# Designing a nanobody against an Acinetobacter diguanylate cyclase

Target diguanylate cyclase, possibly a single domain: MEKKISTNNIFSILLIDIDFFKRVNDTYGHEQGDLVLKYVAEIMQKNFRKNDVCCRYGGEEFIVLISNVSKNEAYQSAERFRQAIEQQFIENVGHITVSIGIAEWPKSSKDISEVFRIADKYLYEAKNSGRNCIRY

Starting nanobody: QVQLQESGGGLVQAGGSLRLSCVASGRPISNDFMVWFRQAPGKERKFVAAILRGQTQYAESVKGRFTISRDNAKNTVHLQMNSLKPEDTAVYYCHSLDLKTFEEYWGKGTQVTVSS

In silico complex, binder last:
Amino acid sequence: MEKKISTNNIFSILLIDIDFFKRVNDTYGHEQGDLVLKYVAEIMQKNFRKNDVCCRYGGEEFIVLISNVSKNEAYQSAERFRQAIEQQFIENVGHITVSIGIAEWPKSSKDISEVFRIADKYLYEAKNSGRNCIRY
Amino acid sequence: QVQLQESGGGLVQAGGSLRLSCVASGRPISNDFMVWFRQAPGKERKFVAAILRGQTQYAESVKGRFTISRDNAKNTVHLQMNSLKPEDTAVYYCHSLDLKTFEEYWGKGTQVTVSS
Repeated sequence: MEKKISTNNIFSILLIDIDFFKRVNDTYGHEQGDLVLKYVAEIMQKNFRKNDVCCRYGGEEFIVLISNVSKNEAYQSAERFRQAIEQQFIENVGHITVSIGIAEWPKSSKDISEVFRIADKYLYEAKNSGRNCIRY
Repeated sequence: QVQLQESGGGLVQAGGSLRLSCVASGRPISNDFMVWFRQAPGKERKFVAAILRGQTQYAESVKGRFTISRDNAKNTVHLQMNSLKPEDTAVYYCHSLDLKTFEEYWGKGTQVTVSS
């Protein structure tokens, strides 16, 4: 029996940047910056499913891949994560925030590389619109 | 710059197995988003499986039958295809995406034909 899976062949990607991370390193040193990165990763693991792909792919840049979830559904998880980051106090640093861009394959583009570029564009827009927010 | 070369395709009876390999040269692909796609004649290219580091995702039509894996020492990604069906007949393409630049690279593809 042939099974149509067009709606089940989707995933959403979140590109996540820690706002003003260079300032954290410049002000408090790289050891404190490394602790912030570990803290963000811990909150990420608590806020996303075990089967979600969660990876740090740059110095302060993180990616989440969520299978079988539209970007509207991914937004809910991303917002929960953004709020969890914002609400936690980090000793010596205070509060930090993240900015997030979201895109959905294949709806945003049938080309996976373009989906990543679209998510990156939204991340850039989040950062330019005041940070500590999500664009999608 | 990455060059990708697929191998392991061929003709197989339904129910059989094939193992595809995608060998990369130019630079390490251990941190790339690696994807297998397939394309049947006259059809759109479709997602099959992806791996990012140790985490994998699969199209629903292949889940449980196909396994994507990575051998970083050989700069190679594999697709183990079990319980093959005629519907799996396609050219299979290896795709890498550099997460730092979002540049993508494609192999030339390898033909898989599953006879009933």

The site spans target strands bearing Val53, Cys55, Leu65 and Trp105, nearby loops, and a helix bearing Ile112, Ser113, Phe116, Arg117 and Asp120. The nanobody meets it with framework residues and all three binding loops (CDR1 to CDR3). Substitutions are always in the nanobody, and numbering is sequential along each chain.

All structures here are computed, and effects on binding are inferred from those models rather than measured.

## Ala59Leu/Leu97Ser/Glu103Asp

Leu97 in CDR3 rests on target Ser113 and Phe116, while Ala59 and Glu103 graze target Asn9 and Arg117, respectively. How does this mutant fare?

Result: Predicted affinity is lower than for the start, which remains the current lead. Ser97 only skims the helix, and the salt bridge from nanobody Glu44 to target Lys110 disappears. Lost leucine packing may contribute.

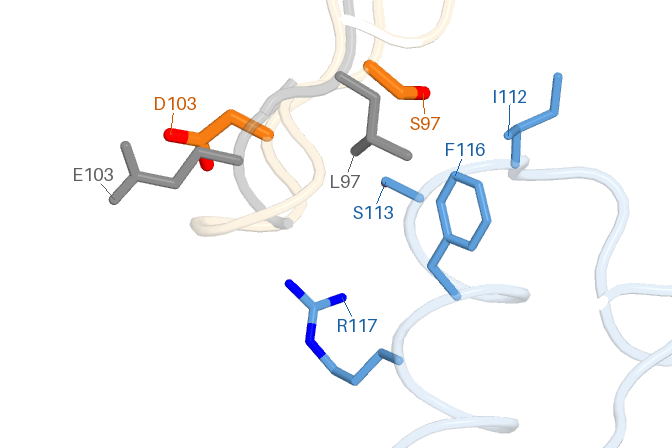
Leu97Ser/Glu103Asp beside target Ile112, Ser113, Phe116 and Arg117, with old side chains gray, new ones orange and target residues blue. These views use one predicted model apiece and draw its polar contacts as dashes; the text goes by what most predictions agree on, which may be fewer bonds.

## Val35Tyr

Val35 in CDR1 lightly contacts target Ile112. What does a larger ring do here?

Result: It is predicted to weaken binding greatly. No reliable pose emerges, perhaps because tyrosine lacks room.

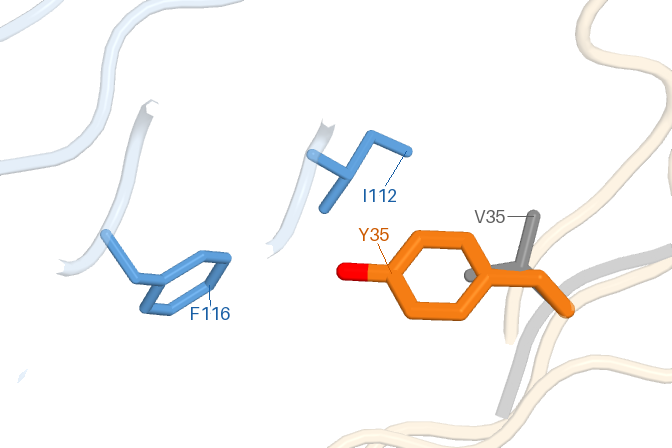
Val35Tyr overlaid on the earlier pose, near target Ile112 and Phe116.

## Phe33Arg/Leu99Ile/Phe102Arg

Phe33 in CDR1 covers target Leu65, Ile112 and Phe116. In CDR3, Leu99 meets target Tyr57 and Phe116, and Phe102 lies along target Phe116, Arg117 and Asp120. What happens when all three change?

Result: Predicted affinity is far lower, and the pose is uncertain. Charged arginines probably suit this largely hydrophobic surface poorly, though the substitutions cannot be judged separately.

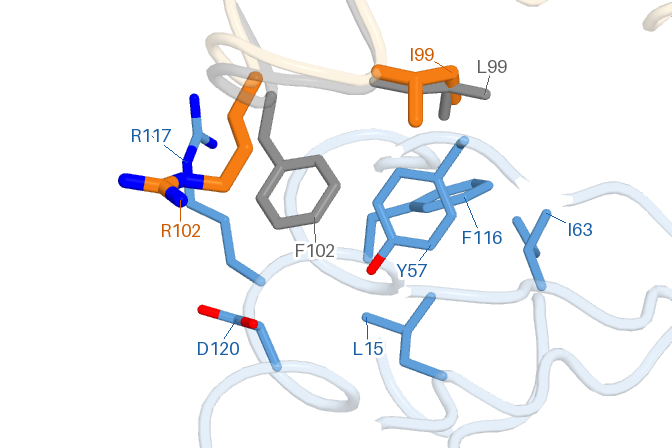
Leu99Ile/Phe102Arg overlaid on the earlier pose, near target Tyr57, Phe116 and Asp120.

## Leu52Tyr/Arg53Pro/Glu103Leu

In CDR2, Leu52 sits against target Val53 and Cys55, and Arg53 shares that cysteine. Glu103 brushes target Arg117. How does this combination compare?

Result: The mutant has much lower predicted affinity. Tyr52 and Pro53 both touch target Cys55, but Tyr52 misses target Val53, Leu103 makes no lasting contact, and nanobody Glu104 loses its hydrogen bond to target Ser113. A bulky ring beside a rigid proline may distort CDR2.

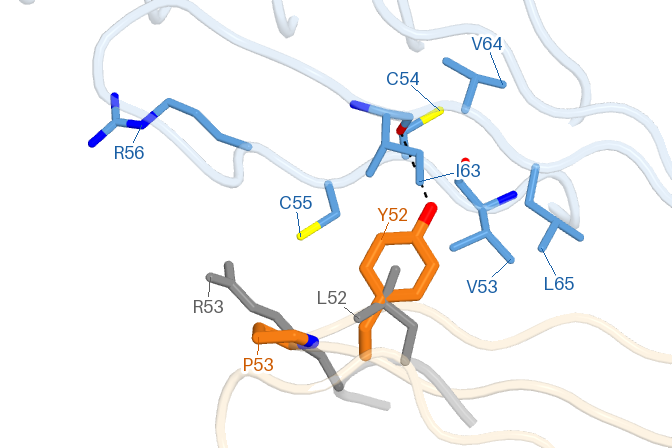
Leu52Tyr/Arg53Pro beside target Val53 and Cys55.

## Phe33Asn

What if Phe33 alone, lying on target Leu65, Ile112 and Phe116, becomes asparagine?

Result: This is predicted to weaken binding sharply, leaving no dependable pose. A small polar amide probably cannot cover these nonpolar residues.

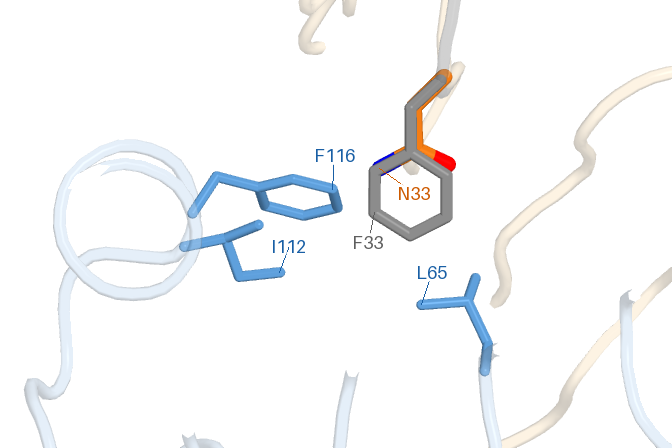
Phe33Asn overlaid on the earlier pose, near target Leu65, Ile112 and Phe116.

## Gln55Leu

Gln55 in CDR2 touches target Val53 and hydrogen-bonds to the backbone of target Asp52 and Cys54. How does leucine compare?

Result: Predicted affinity is much lower. Leu55 still touches target Val53, but nanobody Leu52 no longer packs there. The likely cause is that leucine's side chain cannot form hydrogen bonds.

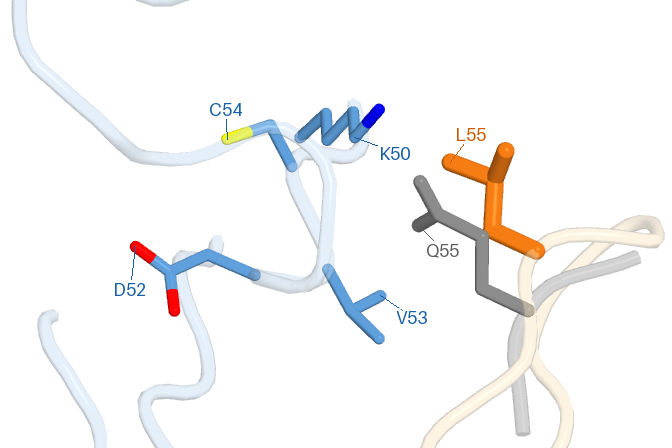
Gln55Leu beside target Asp52, Val53 and Cys54.

## Leu52Ile

Leu52 contacts target Val53 and Cys55. Does moving its branch point matter?

Result: Predicted affinity is essentially unchanged, and the current lead keeps leucine. Ile52 makes the same contacts, suggesting that either isomer fits.

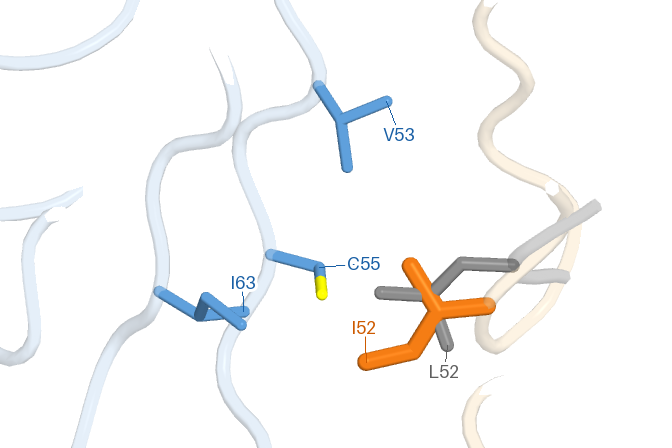
Leu52Ile beside target Val53, Cys55 and Ile63.

## Phe102Tyr

Phe102 lies along target Phe116, Arg117 and Asp120, and its backbone hydrogen-bonds to that arginine. What does adding a hydroxyl do?

Result: It is predicted to strengthen binding greatly, and this mutant becomes the current lead. Tyr102 keeps the same contacts, so they do not explain the gain. The hydroxyl may suit the charged surroundings.

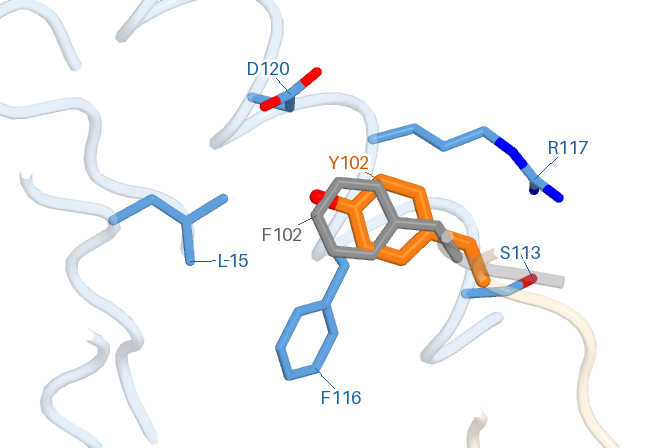
Phe102Tyr beside target Phe116, Arg117 and Asp120.

## Phe33Trp/Leu97Ile/Tyr102Met

Nanobody Phe33, Leu97 and Tyr102 all contact target Phe116 and its helix neighbours. How do other hydrophobic shapes fare?

Result: Predicted affinity is far lower, with no trustworthy pose. Shape probably matters as well as hydrophobicity, but no single substitution can be blamed.

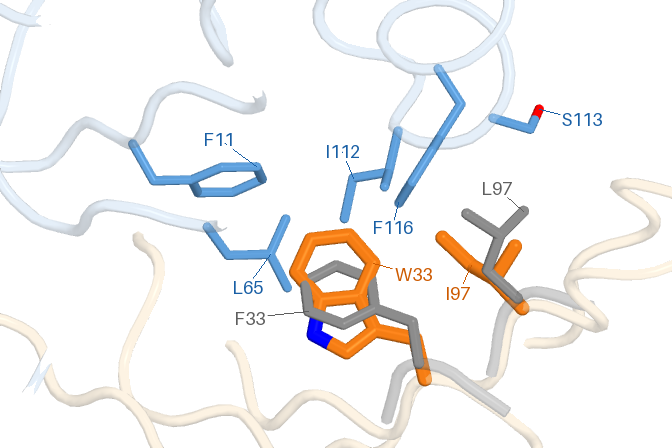
Phe33Trp/Leu97Ile with target Leu65, Ile112, Ser113 and Phe116.

## Phe33Met/Leu97Pro/Leu99Ile

Phe33, Leu97 and Leu99 surround target Phe116 and also reach target Ile112, Ser113 and Tyr57, respectively. What follows from replacing them together?

Result: The combination is predicted to weaken binding substantially. Ile99 keeps its partners, but Met33 loses target Ile112 and Pro97 shifts from target Phe116 to Ile112. Nanobody Tyr102 also leaves target Asp120, possibly because proline reshapes CDR3.

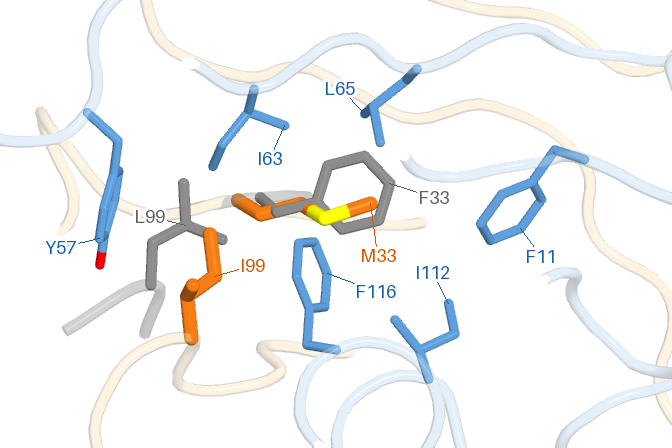
Phe33Met/Leu99Ile beside target Tyr57, Leu65, Ile112 and Phe116.

## Phe33Leu/Gln57Ile/Lys100Arg

In the current lead, Gln57 of CDR2 lies against target Leu65 and Ser67, hydrogen-bonding to both and to target Asn51. Phe33 covers target Leu65, Ile112 and Phe116, and Lys100 grazes target Tyr57. How does this mutant compare?

Result: Predicted affinity is higher, and all three substitutions join the current lead. Ile57 packs against target Phe11, Asp52, Val53, Leu65 and Ser67. Leu33 retains target Leu65 and Phe116, while Arg100 has no stable partner. The broader packing of Ile57 plausibly drives the gain, although it is not tested alone.

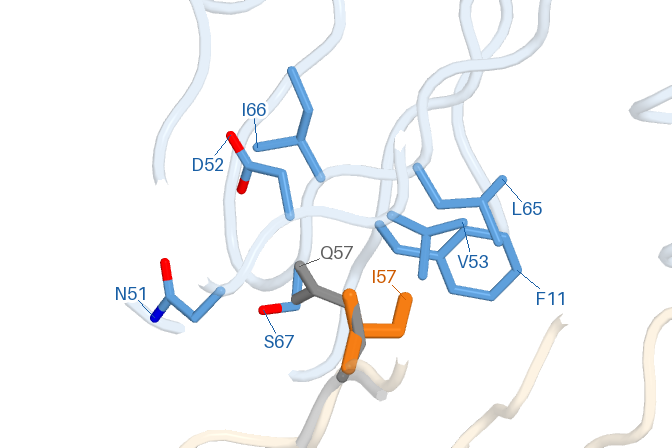
Gln57Ile beside target Phe11, Val53, Leu65 and Ser67.

## Arg53Lys/Asp98Arg/Arg100Lys

Arg53 now skims target Arg56, while Asp98 and Arg100 in CDR3 lack consistent target contacts. What does changing these charged residues do?

Result: Predicted affinity stays about level, so the current lead stands. Lys53 hydrogen-bonds to the backbone of target Arg56, Lys100 rests on target Tyr57, and Arg98 remains unengaged. The new contacts may be too peripheral to matter.

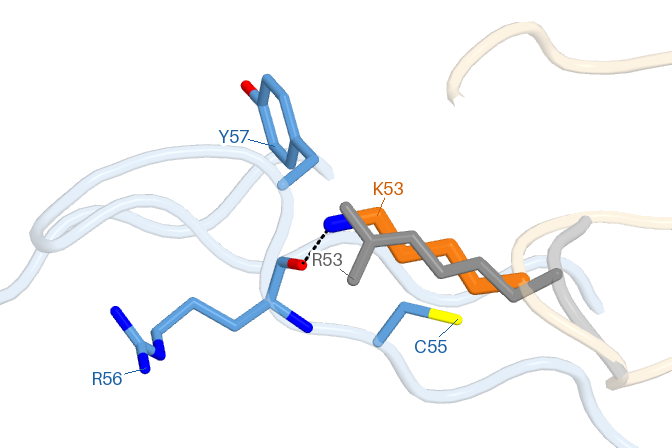
Arg53Lys beside target Cys55, Arg56 and Tyr57.

## Leu52Thr/Arg53Ser/Tyr58Leu

Leu52 covers target Val53 and Cys55, Arg53 brushes target Arg56, and the Tyr58 backbone hydrogen-bonds to target Ser67. How do smaller CDR2 side chains fare?

Result: They are predicted to weaken binding markedly. Leu58 keeps the backbone bond, but Thr52 and Ser53 hardly reach the target, pointing to lost packing as a likely cause.

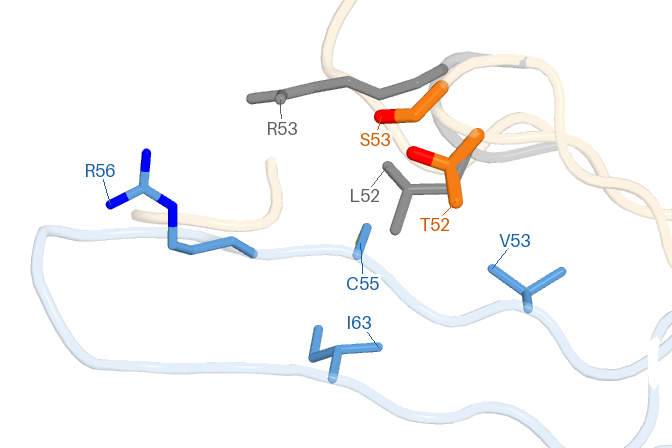
Leu52Thr/Arg53Ser beside target Val53, Cys55 and Arg56.

## Ile57Tyr

Ile57 contacts target Phe11, Asp52, Val53, Leu65 and Ser67. What happens with an aromatic side chain?

Result: Predicted affinity is far lower. The new tyrosine packs only against target Ser67, and nanobody Tyr58 and Glu60 lose hydrogen bonds to target Ser67 and Asn68. The ring seems too bulky for a space that accepts glutamine or isoleucine.

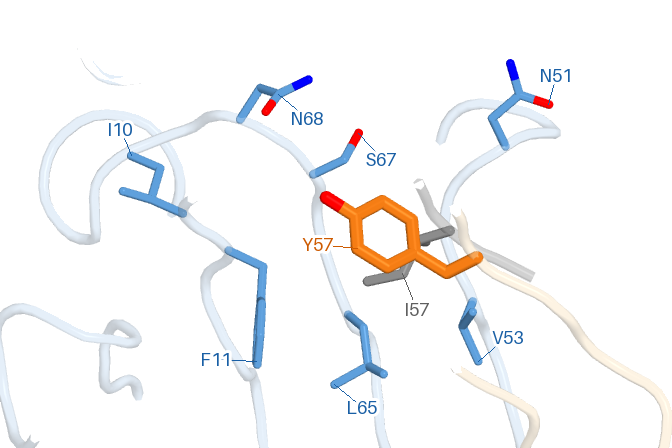
Ile57Tyr beside target Phe11, Leu65, Ser67 and Asn68.

## Tyr102Leu

Tyr102 spans target Phe116, Arg117 and Asp120. How does an aliphatic replacement compare?

Result: Leucine is predicted to weaken binding. It retains target Phe116 and Arg117 but loses the aspartate contact and the backbone hydrogen bond, probably because it lacks the ring's reach.

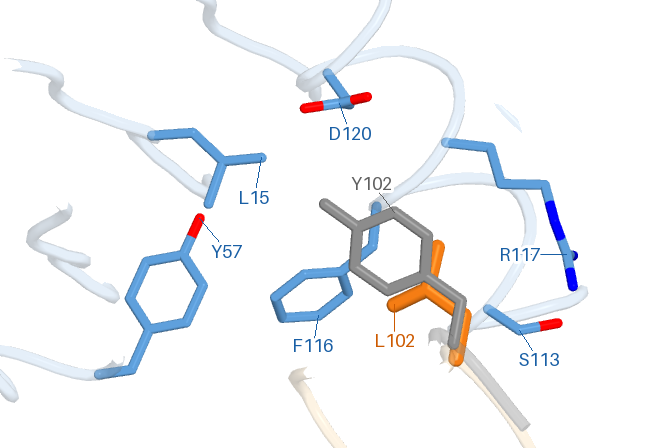
Tyr102Leu beside target Phe116, Arg117 and Asp120.

## Thr56Leu/Tyr58Asp/Tyr102Arg

Thr56 grazes target Asn51 and Val53, Tyr58 bonds through its backbone to target Ser67, and Tyr102 lies along the target helix as far as Asp120. What does this combination do?

Result: Its predicted affinity is much lower. Arg102 forms a salt bridge with target Asp120 but gives up the ring's packing, Asp58 loses the backbone bond, and Leu56 remains marginal. The charge pair apparently cannot offset these losses.

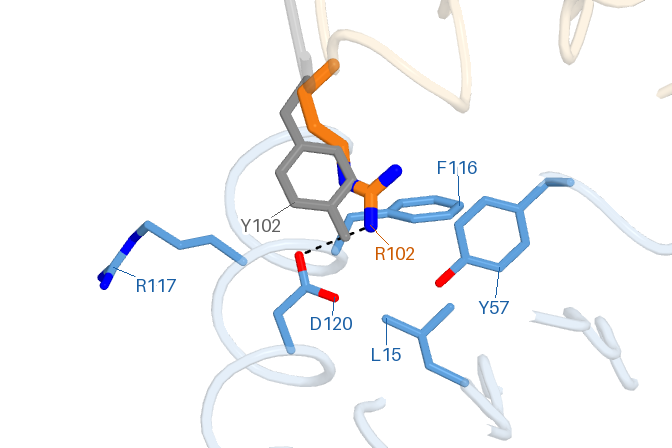
Tyr102Arg beside target Phe116, Arg117 and Asp120.

## Tyr58Phe

Tyr58 in CDR2 makes a backbone hydrogen bond to target Ser67. Does removing its hydroxyl matter?

Result: Predicted affinity is about the same, and the current lead keeps tyrosine. Phe58 preserves the bond, so the hydroxyl appears dispensable.

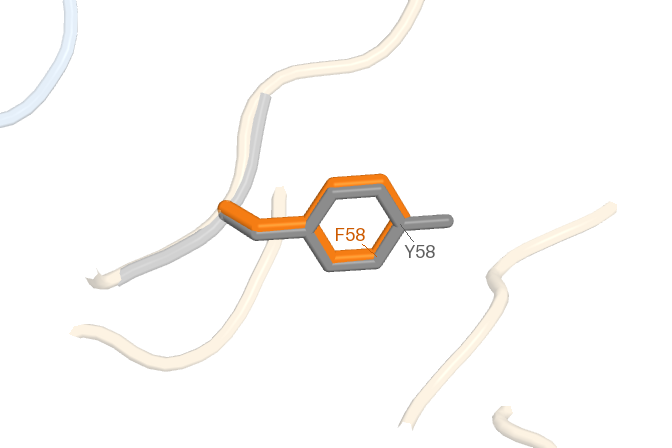
Tyr58Phe, with no target residue near enough to be drawn.

## Tyr102Thr

What if Tyr102, resting on target Phe116, Arg117 and Asp120, becomes a smaller hydroxyl-bearing residue?

Result: Threonine is predicted to weaken binding severely. It touches target Phe116 and hydrogen-bonds to target Arg117 but misses the aspartate, and nanobody Leu33 loses target Phe116. A hydroxyl without the ring seems insufficient.

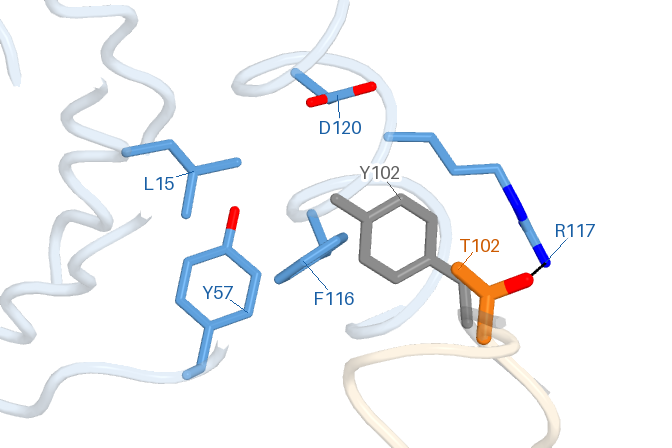
Tyr102Thr beside target Phe116, Arg117 and Asp120.

## What the predictions favor

The best design carries Phe33Leu/Gln57Ile/Lys100Arg/Phe102Tyr. Its modelled interface is confident, and its predicted affinity is far higher than that of the start.

Final nanobody: QVQLQESGGGLVQAGGSLRLSCVASGRPISNDLMVWFRQAPGKERKFVAAILRGQTIYAESVKGRFTISRDNAKNTVHLQMNSLKPEDTAVYYCHSLDLRTYEEYWGKGTQVTVSS

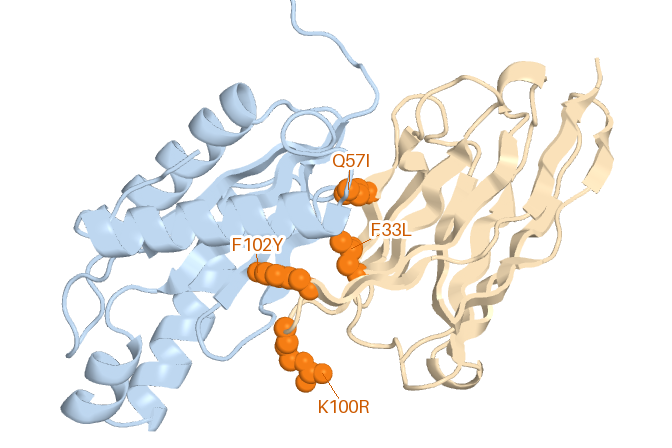
The final complex, with the target pale blue, the nanobody pale orange and substituted side chains as orange spheres.

Around target Phe116, the predictions favor tyrosine at nanobody position 102, leucine or phenylalanine at 33, and retaining leucines at 97 and 99, although those two change only in combinations. Along the target strands, they favor isoleucine at nanobody position 57, leucine or isoleucine at 52, and a hydrogen-bonding glutamine at 55. Nanobody position 58 contributes through its backbone, and framework Phe37 and Phe47, never varied, cover target Trp105.

On the nanobody, the predictions argue against tyrosine at 35 or 57, a small polar residue at 33, a nonpolar replacement at 55, and giving up the aromatic ring at 102.